# Replacements in a minibinder against an Abiotrophia protein-tyrosine-phosphatase

The target was a protein-tyrosine-phosphatase from Abiotrophia.

Target sequence: MVKVIFVCLGNICRSPMAEAIFSHLVAEAGLSDQITIDSAATSPWEIGKTIHEGANERLQALGIPTPKHVARQLDIEDIKADYIIGMDEPNLRAINYLIGARPSGEVNMLLHYAGEETQIADPWYTEDFDTAFSEIYRGCQALLAHIQSRHSFNQDTPSI

Starting binder sequence: MTPLEKGKKRNREVVKNPSIKAIDLYLHFFSLLEYVTDEEREEVYEFAAEIYEEHEERQRARQ

A model of the two together, with the target as the first chain:
């Protein structure tokens, strides 16, 4: 069982969108019973809220159901995940602060898996959900390919 | 609404929450600085000082 946690500042825009998109891609690959997906925030700002309407509109345009996920703050138990994925450098800084010197899963920015250094800007500030969606989708595709190349699954794991 | 205006509005509401800690406010201000113009940065620092003082006043009132 591979566990993936997406992390952003508020857990209402970028990371729930990533969770939903990645869950969709994992289901299409037939791996839903072998990959567990969650998301969390680096801050307490939006705890208890569901996905932002702007992010959900992009998901619905692709036929992805409205996530039931409720914003929560990243916790020490989350460092046991195999992949802990931030959207930007401030997210990585907060993740690494929580981990400290402890052993943890792999920590990277999402677009690192696509071979980029690009940070995914917070659409809460930019109001540009289209760009964030496109970047997250591309990153999730690359992340799934990476996970399939590094792990053995019952339905084979071809490199893409 | 500009990122600065959004950040100010959010923090004026957030500072009223009794569970918010000073570090959470500082984390938010550091994030906001990535979205403002160079000219706006001084305004962010001034606003942060105002919100920090309000936070301290609210914490003292609860004690």
């Amino acid at each position: 069982m591979v566990k993936v946690i997406f992390v952003c500042l508020g857990n209402i825009c970028r990371s729930p969108m990533a969770e939903a998109i990645f869950s969709h891609l994992v289901a299409e690959a037939g791996l839903s019973d072998q990959i567990t997906i969650d998301s969390a925030a680096t801050s307490p700002w939006e705890i208890g809220k569901t996905i932002h309407e702007g992010a959900n509109e992009r998901l619905q345009a692709l036929g992805i159901p409205t996530p039931k996920h409720v914003a929560r703050q990243l916790d020490i138990e989350d460092i046991k995940a195999d992949y802990i994925i931030g959207m930007d450098e401030p997210n990585l800084r907060a993740i690494n602060y929580l981990i400290g010197a402890r052993p943890s899963g792999e920590v990277n920015m999402l677009l690192h898996y696509a071979g980029e250094e690009t940070q995914i800007a917070d659409p809460w500030y930019t109001e540009d959900f289209d760009t964030a969606f496109s970047e997250i989708y591309r990153g999730c595709q690359a992340l799934l390919a990476h996970i399939q190349s590094r792990h053995s699954f019952n339905q084979d794991t071809p490199s893409i | 609404m500009t990122p600065l205006e959004k950040g100010k509005k959010r923090n004026r509401e957030v500072v009223k929450n009794p569970s918010i800690k000073a570090i959470d406010l500082y984390l938010h201000f550091f994030s906001l600085l990535e979205y403002v113009t160079d000219e706006e940065r001084e305004e962010v620092y001034e606003f942060a000082a105002e919100i920090y003082e309000e936070h301290e006043e609210r914490q003292r009132a609860r004690q």

All structures and outcomes described here were computed predictions, not measurements.

## Y to R at position 35

The starting binder served as the initial reference. Its Y35, on helix 2, lay against target A121, D122, Y125 and T126 and hydrogen-bonded to the D122 backbone. With R in its place, the predicted grip on the target was far looser. The mutant could not be placed reliably on the target and was dropped. A long, positively charged side chain probably suited this site poorly.

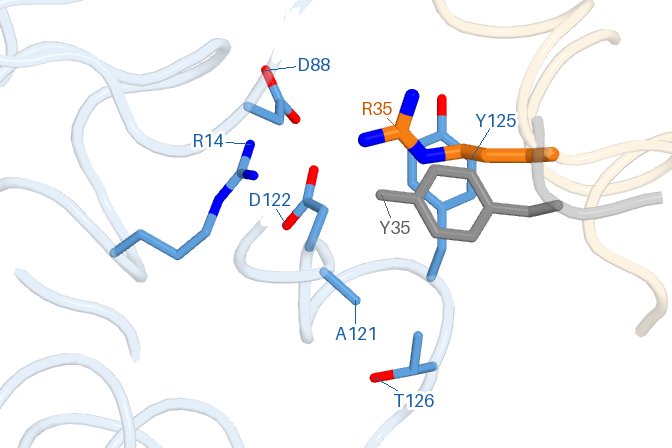
Y to R at binder position 35, with the old side chain gray, the new one orange and target R14, D88, A121, D122, Y125 and T126 blue. Dashes in these pictures mark polar contacts in a single prediction; only those that persist from model to model count as bonds in the text.

## F to D at position 30 and E to N at position 34

On binder helix 2, F30 had no consistent target contact, while E34 rested against target P90. Replacing them with D and N was a winner for predicted binding by a wide margin, and this mutant became the reference. Both new residues touched P90; D30 also formed a salt bridge with target R93, and N34 a hydrogen bond with target Q119. Short polar side chains apparently suited this patch, although neither replacement could be credited separately.

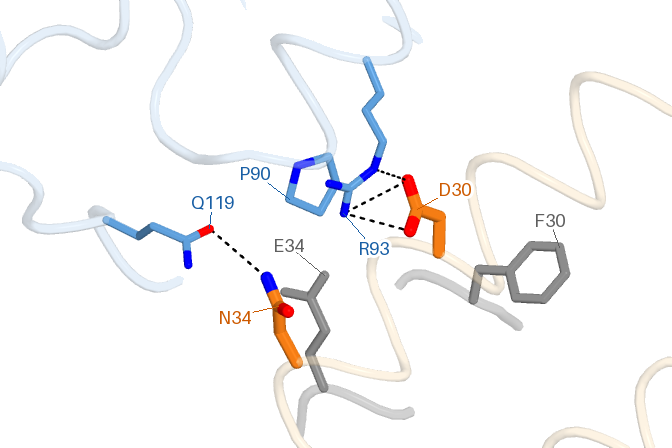
F to D at position 30 and E to N at position 34, with target P90, R93 and Q119.

## D to I at position 30 and L to M at position 32

Binder D30 engaged target P90 and R93, and L32, on the same helix, lay against target Y125. Introducing I and M, respectively, left the predicted affinity essentially unchanged, and the reference was kept. I30 packed against P90 and R93, whereas M32 only grazed Y125. Hydrogen bonds appeared from binder Y26 to R93 and from binder H28 to target S43, while binder I20 and D24 left target W45. Gains may have offset losses, so the salt bridge seemed dispensable in this combination.

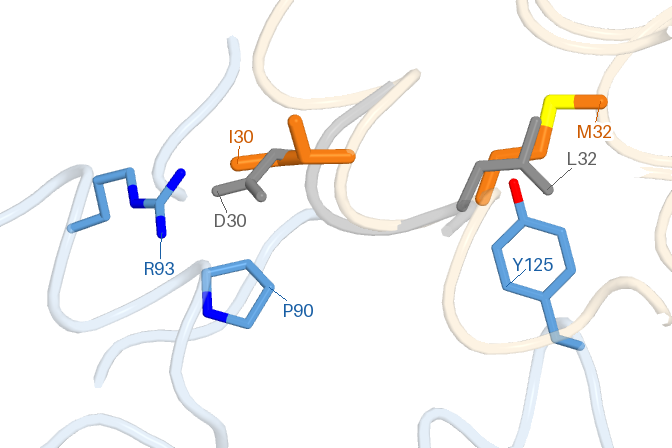
D to I at position 30 and L to M at position 32, with target P90, R93 and Y125.

## S to M at position 31

Binder S31, on helix 2, lightly brushed target L9 and P90. With M there, the complex was predicted to form much less readily, and the mutant was discarded. M31 pressed against target L9, P90 and Y125, but binder D30 lost its packing with P90, and binder D24 with target W45. The larger side chain may have wedged the helix out of position despite making more contacts itself.

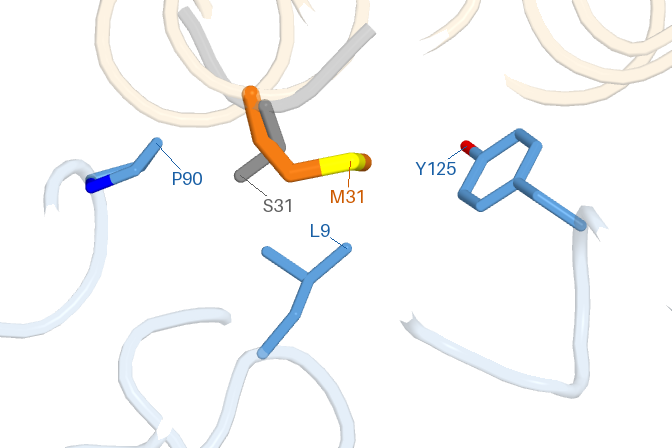
S to M at position 31, with target L9, P90 and Y125.

## N to E at position 17

Binder N17, in the loop between helices 1 and 2, made no lasting contact with the target. The E mutant's modelled grip was about as tight as before, so the reference stood. E17 also failed to engage the target, which probably explained the result. Target W45 gained a contact with binder R10 and lost one with binder D24.

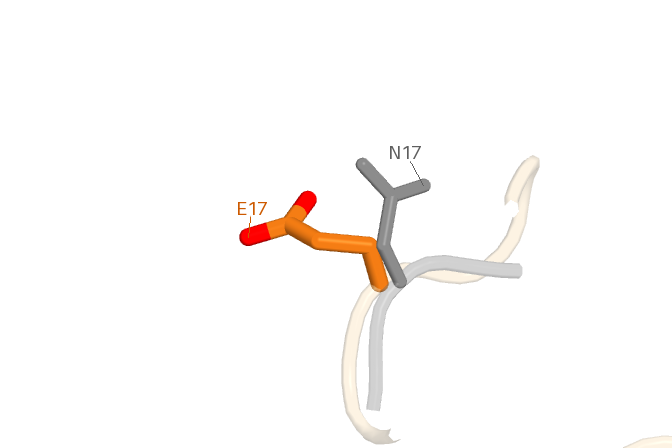
N to E at position 17, with no target residue near enough to be drawn.

## S to R at position 31

Binder S31, at the margin of target L9 and P90, was replaced by R. This was a heavy loser for predicted binding and was not retained. No dependable bound arrangement emerged. Since both a large nonpolar and a large charged residue fared badly here, limited space was the simplest inference.

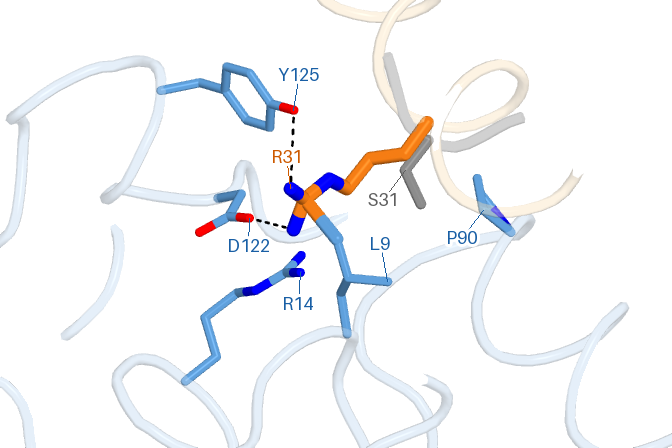
S to R at position 31, with target L9, R14, P90, D122 and Y125.

## V to M at position 14

Binder V14, on helix 1, sat against W45 in a target loop. Introducing M increased the predicted affinity, and the mutant became the reference. M14 kept the W45 contact and binder E13 joined it, while binder H28 gained packing with target L9 and a hydrogen bond to target S43. Binder I20 and D24 left W45, and D24 lost a hydrogen bond to target Q73. The longer, flexible methionine may have fitted the indole ring better and let neighboring residues resettle.

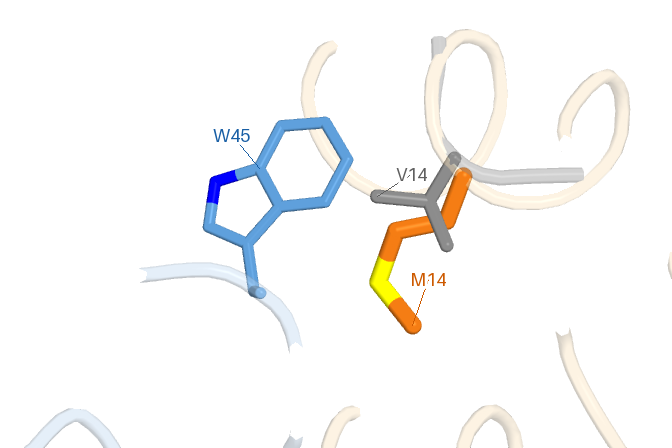
V to M at position 14, with target W45.

## D to Y at position 24

Binder D24, on helix 2, touched target P44. After its replacement by Y, the complex was expected to form about as readily, and the reference was unchanged. Y24 kept the P44 contact and both packed against and hydrogen-bonded to target Q73. These additions brought no evident benefit, perhaps because the bond merely replaced one with water.

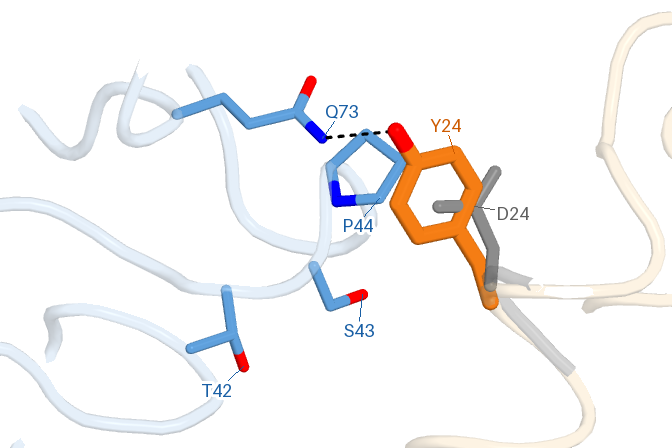
D to Y at position 24, with target T42, S43, P44 and Q73.

## E to V at position 13

Binder E13, on helix 1, leaned on target W45. The V mutant's predicted grip was looser than that of the reference, which was retained. V13 held no steady target contact. Binder I20 and S31 gained contacts, but binder H28 lost its hydrogen bond to target S43, and binder L27 and N34 parted from target T42 and P90, respectively. Short, branched valine probably could not reach the ring as glutamate had.

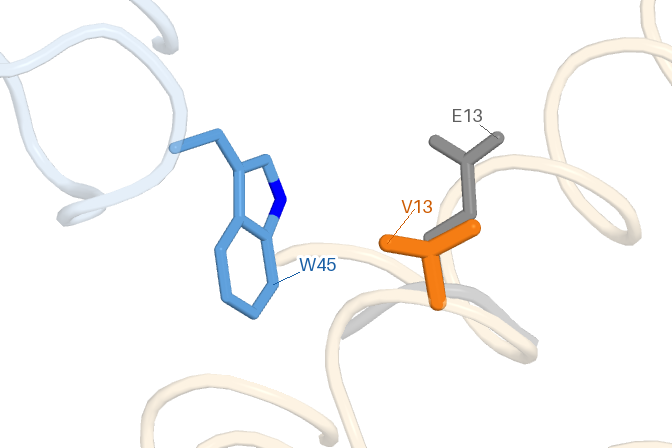
E to V at position 13, with target W45.

## E to W at position 13

The same binder E13, adjoining target W45, was changed to W. The replacement was a loser for predicted binding and was set aside. W13 found no stable partner, and binder H28 lost its contacts with target L9 and S43. Neither a small nor a large hydrophobic residue had reproduced the W45 contact, suggesting that glutamate's slender shape or its charge mattered.

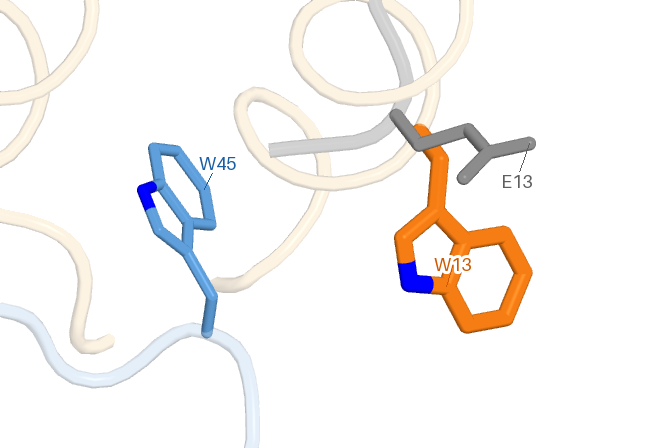
E to W at position 13, with target W45.

## P to W at position 3 and D to W at position 24

Binder P3, early in helix 1, touched target Y125, and binder D24 touched target P44. Introducing W at both positions sharply decreased the predicted affinity, and neither replacement was kept. The bound position was too uncertain for contacts to be assigned. Either bulky ring could have interfered, and their effects could not be separated.

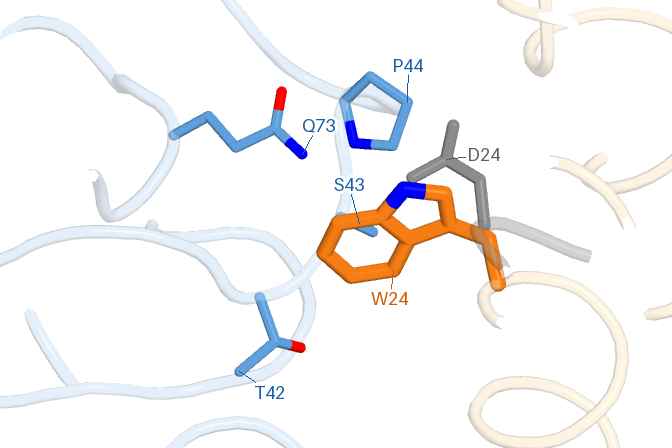
D to W at position 24, with target T42, S43, P44 and Q73.

## N to E at position 17, alongside M14

Binder N17, still without a regular target contact, was replaced by E in the reference that now carried M14. The complex was predicted to form more readily, and this mutant became the reference. E17 packed against target W45, although binder N34 lost contact with target P90. The same replacement had been neutral alongside V14, so M14 may have brought the loop and W45 within reach of each other.

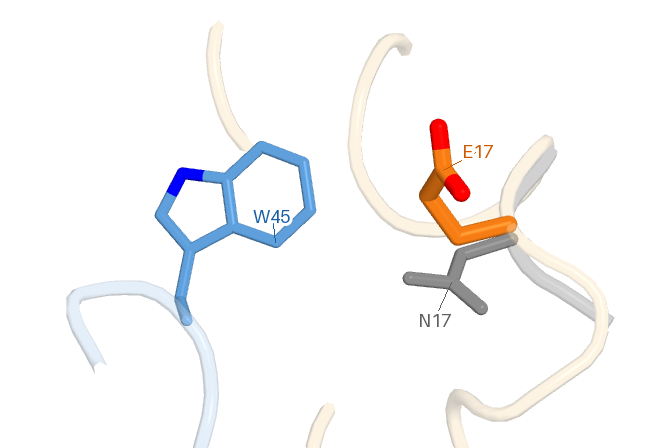
N to E at position 17, with target W45.

## L to F at position 32 and N to M at position 34

Binder L32 lay against target Y125, and binder N34 hydrogen-bonded to target Q119. With F and M at these positions, the computed grip was neither appreciably tighter nor looser, and the reference stood. F32 stayed on Y125, though binder P3 left it, and M34 packed against target D88, P90 and Q119. This broader packing may have made up for the missing hydrogen bond.

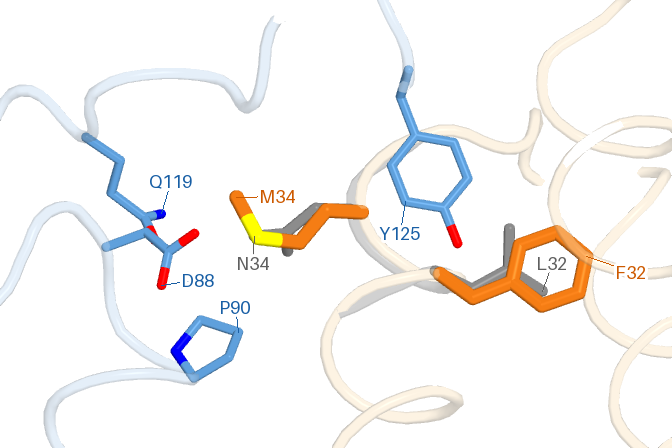
N to M at position 34 and L to F at position 32, with target D88, P90, Q119 and Y125.

## L to F at position 32

Binder L32, a partner of target Y125, was next changed to F alone. The replacement was neutral for predicted binding and was not adopted. F32 maintained the Y125 contact and binder H28 gained one with target W45, while binder P3 left Y125 and binder N34 lost its bond to target Q119. An aromatic ring seemed to cover the tyrosine no better than leucine did.

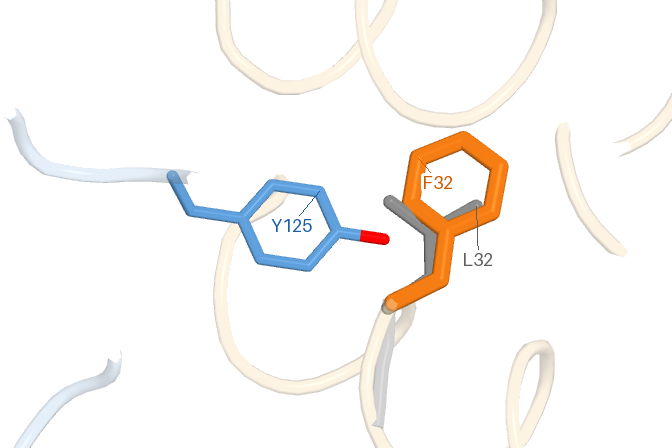
L to F at position 32, with target Y125.

## D to M at position 24

Binder D24 rested on target P44. Introducing M greatly decreased the predicted affinity, and D was retained. M24 still touched P44, and binder R10 gained a salt bridge with target E46, but binder E13 and E17 both left target W45 and binder L27 left target T42. The harm therefore appeared indirect. Size alone could not explain it, since Y had been tolerated, and the local contacts offered no clear cause.

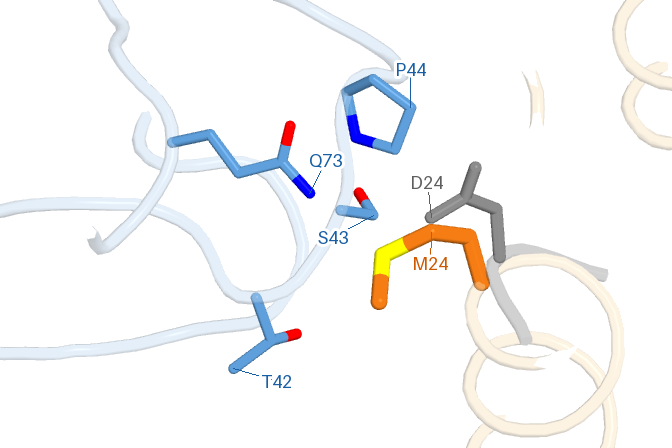
D to M at position 24, with target T42, S43, P44 and Q73.

## G to F at position 7 and N to Q at position 34

Binder G7, on helix 1, only skimmed target Y125, while binder N34 hydrogen-bonded to target Q119. With F and Q in their places, the complex was expected to form far less readily, and the mutant was rejected. F7 still scarcely met Y125, and Q34 made only glancing contact with target D88, P90 and Q119. Binder R10, E13 and E17 all left target W45, with R10 pairing with target E46 but nearing the like-charged target K49. The loss of W45 packing was a plausible cause, though it could not be assigned to either replacement.

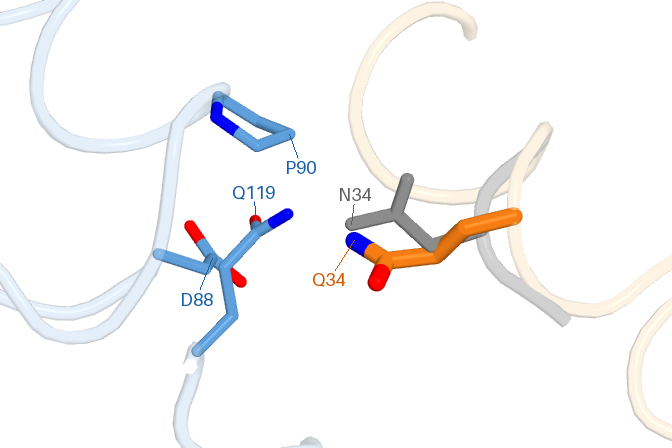
N to Q at position 34, with target D88, P90 and Q119.

## Y to T at position 35

Binder Y35 still contacted target A121, D122, Y125 and T126 and hydrogen-bonded to the D122 backbone. The T mutant's predicted grip was about the same, and the reference was kept. T35 touched only Y125, but binder K6, H28 and N34 gained packing with target E127, W45 and P90, respectively, which may have compensated. The earlier result with R thus probably reflected arginine's charge or length more than the loss of the ring.

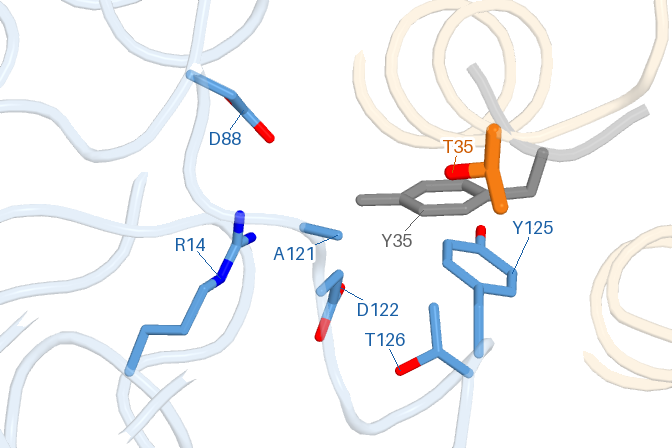
Y to T at position 35, with target R14, D88, A121, D122, Y125 and T126.

## H to D at position 28 and Y to T at position 35

Binder H28, on helix 2, packed against target L9 and S43 and hydrogen-bonded to S43, while binder Y35 contacted target A121, D122, Y125 and T126. Changing them to D and T was a loser for predicted binding by a large margin, and the reference stood. T35 again touched only Y125. D28 switched to packing and hydrogen bonding with target W45, which binder E13 and E17 no longer reached, and binder L27 left target T42. Because T35 alone had been neutral, D28 was the likely cause, at least in this pairing, perhaps by drawing W45 away from its other partners.

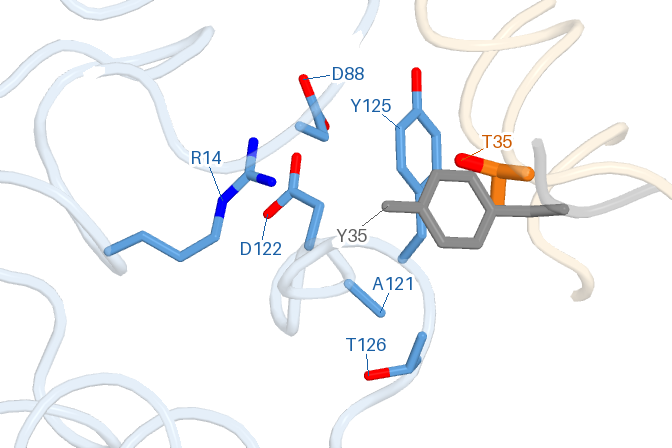
Y to T at position 35 in the double mutant, with target R14, D88, A121, D122, Y125 and T126.

## The final design and what the predictions favored

The best design combined V to M at position 14, N to E at position 17, F to D at position 30 and E to N at position 34. Its predicted binding was far better than that of the start, and its interface was modelled with confidence.

Final binder sequence: MTPLEKGKKRNREMVKEPSIKAIDLYLHFDSLLNYVTDEEREEVYEFAAEIYEEHEERQRARQ

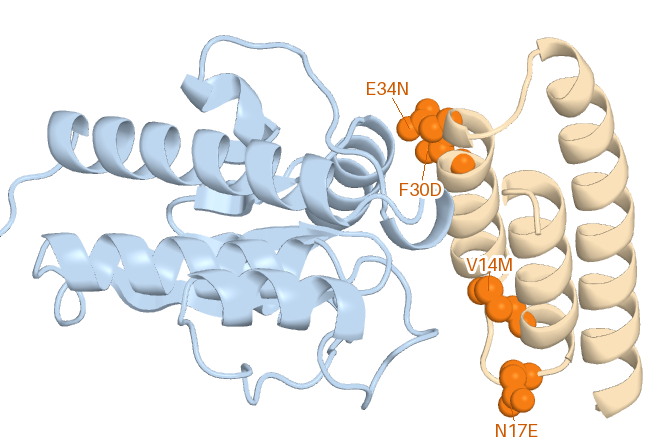
The whole final complex, with the target pale blue, the binder pale orange and side chains that differ from the start as orange spheres.

The predictions favored surrounding target W45 with long, flexible side chains: binder R10, E13, M14 and E17, joined by I20, with E17 helping only once M14 was present. They also favored H at binder position 28 against target L9 and S43, and a small residue at position 31. Binder D30 and N34 together suited target P90, R93 and Q119, although I30 and M34 were each tolerated in a double mutant. Near target Y125, binder position 32 accepted L or F, and position 35 accepted uncharged Y or T. Binder K6 held target W124 and E127, and binder I23 and L27 covered target Y97, T42 and A94, but these positions were not varied.

The predictions disfavored M or R at binder position 31, R at 35, V or W at 13, M at 24 and probably D at 28, as well as W3 paired with W24 and F7 paired with Q34. Extra contacts at a replaced position did not by themselves improve predicted binding, and several of the largest losses coincided with weakened packing around target W45.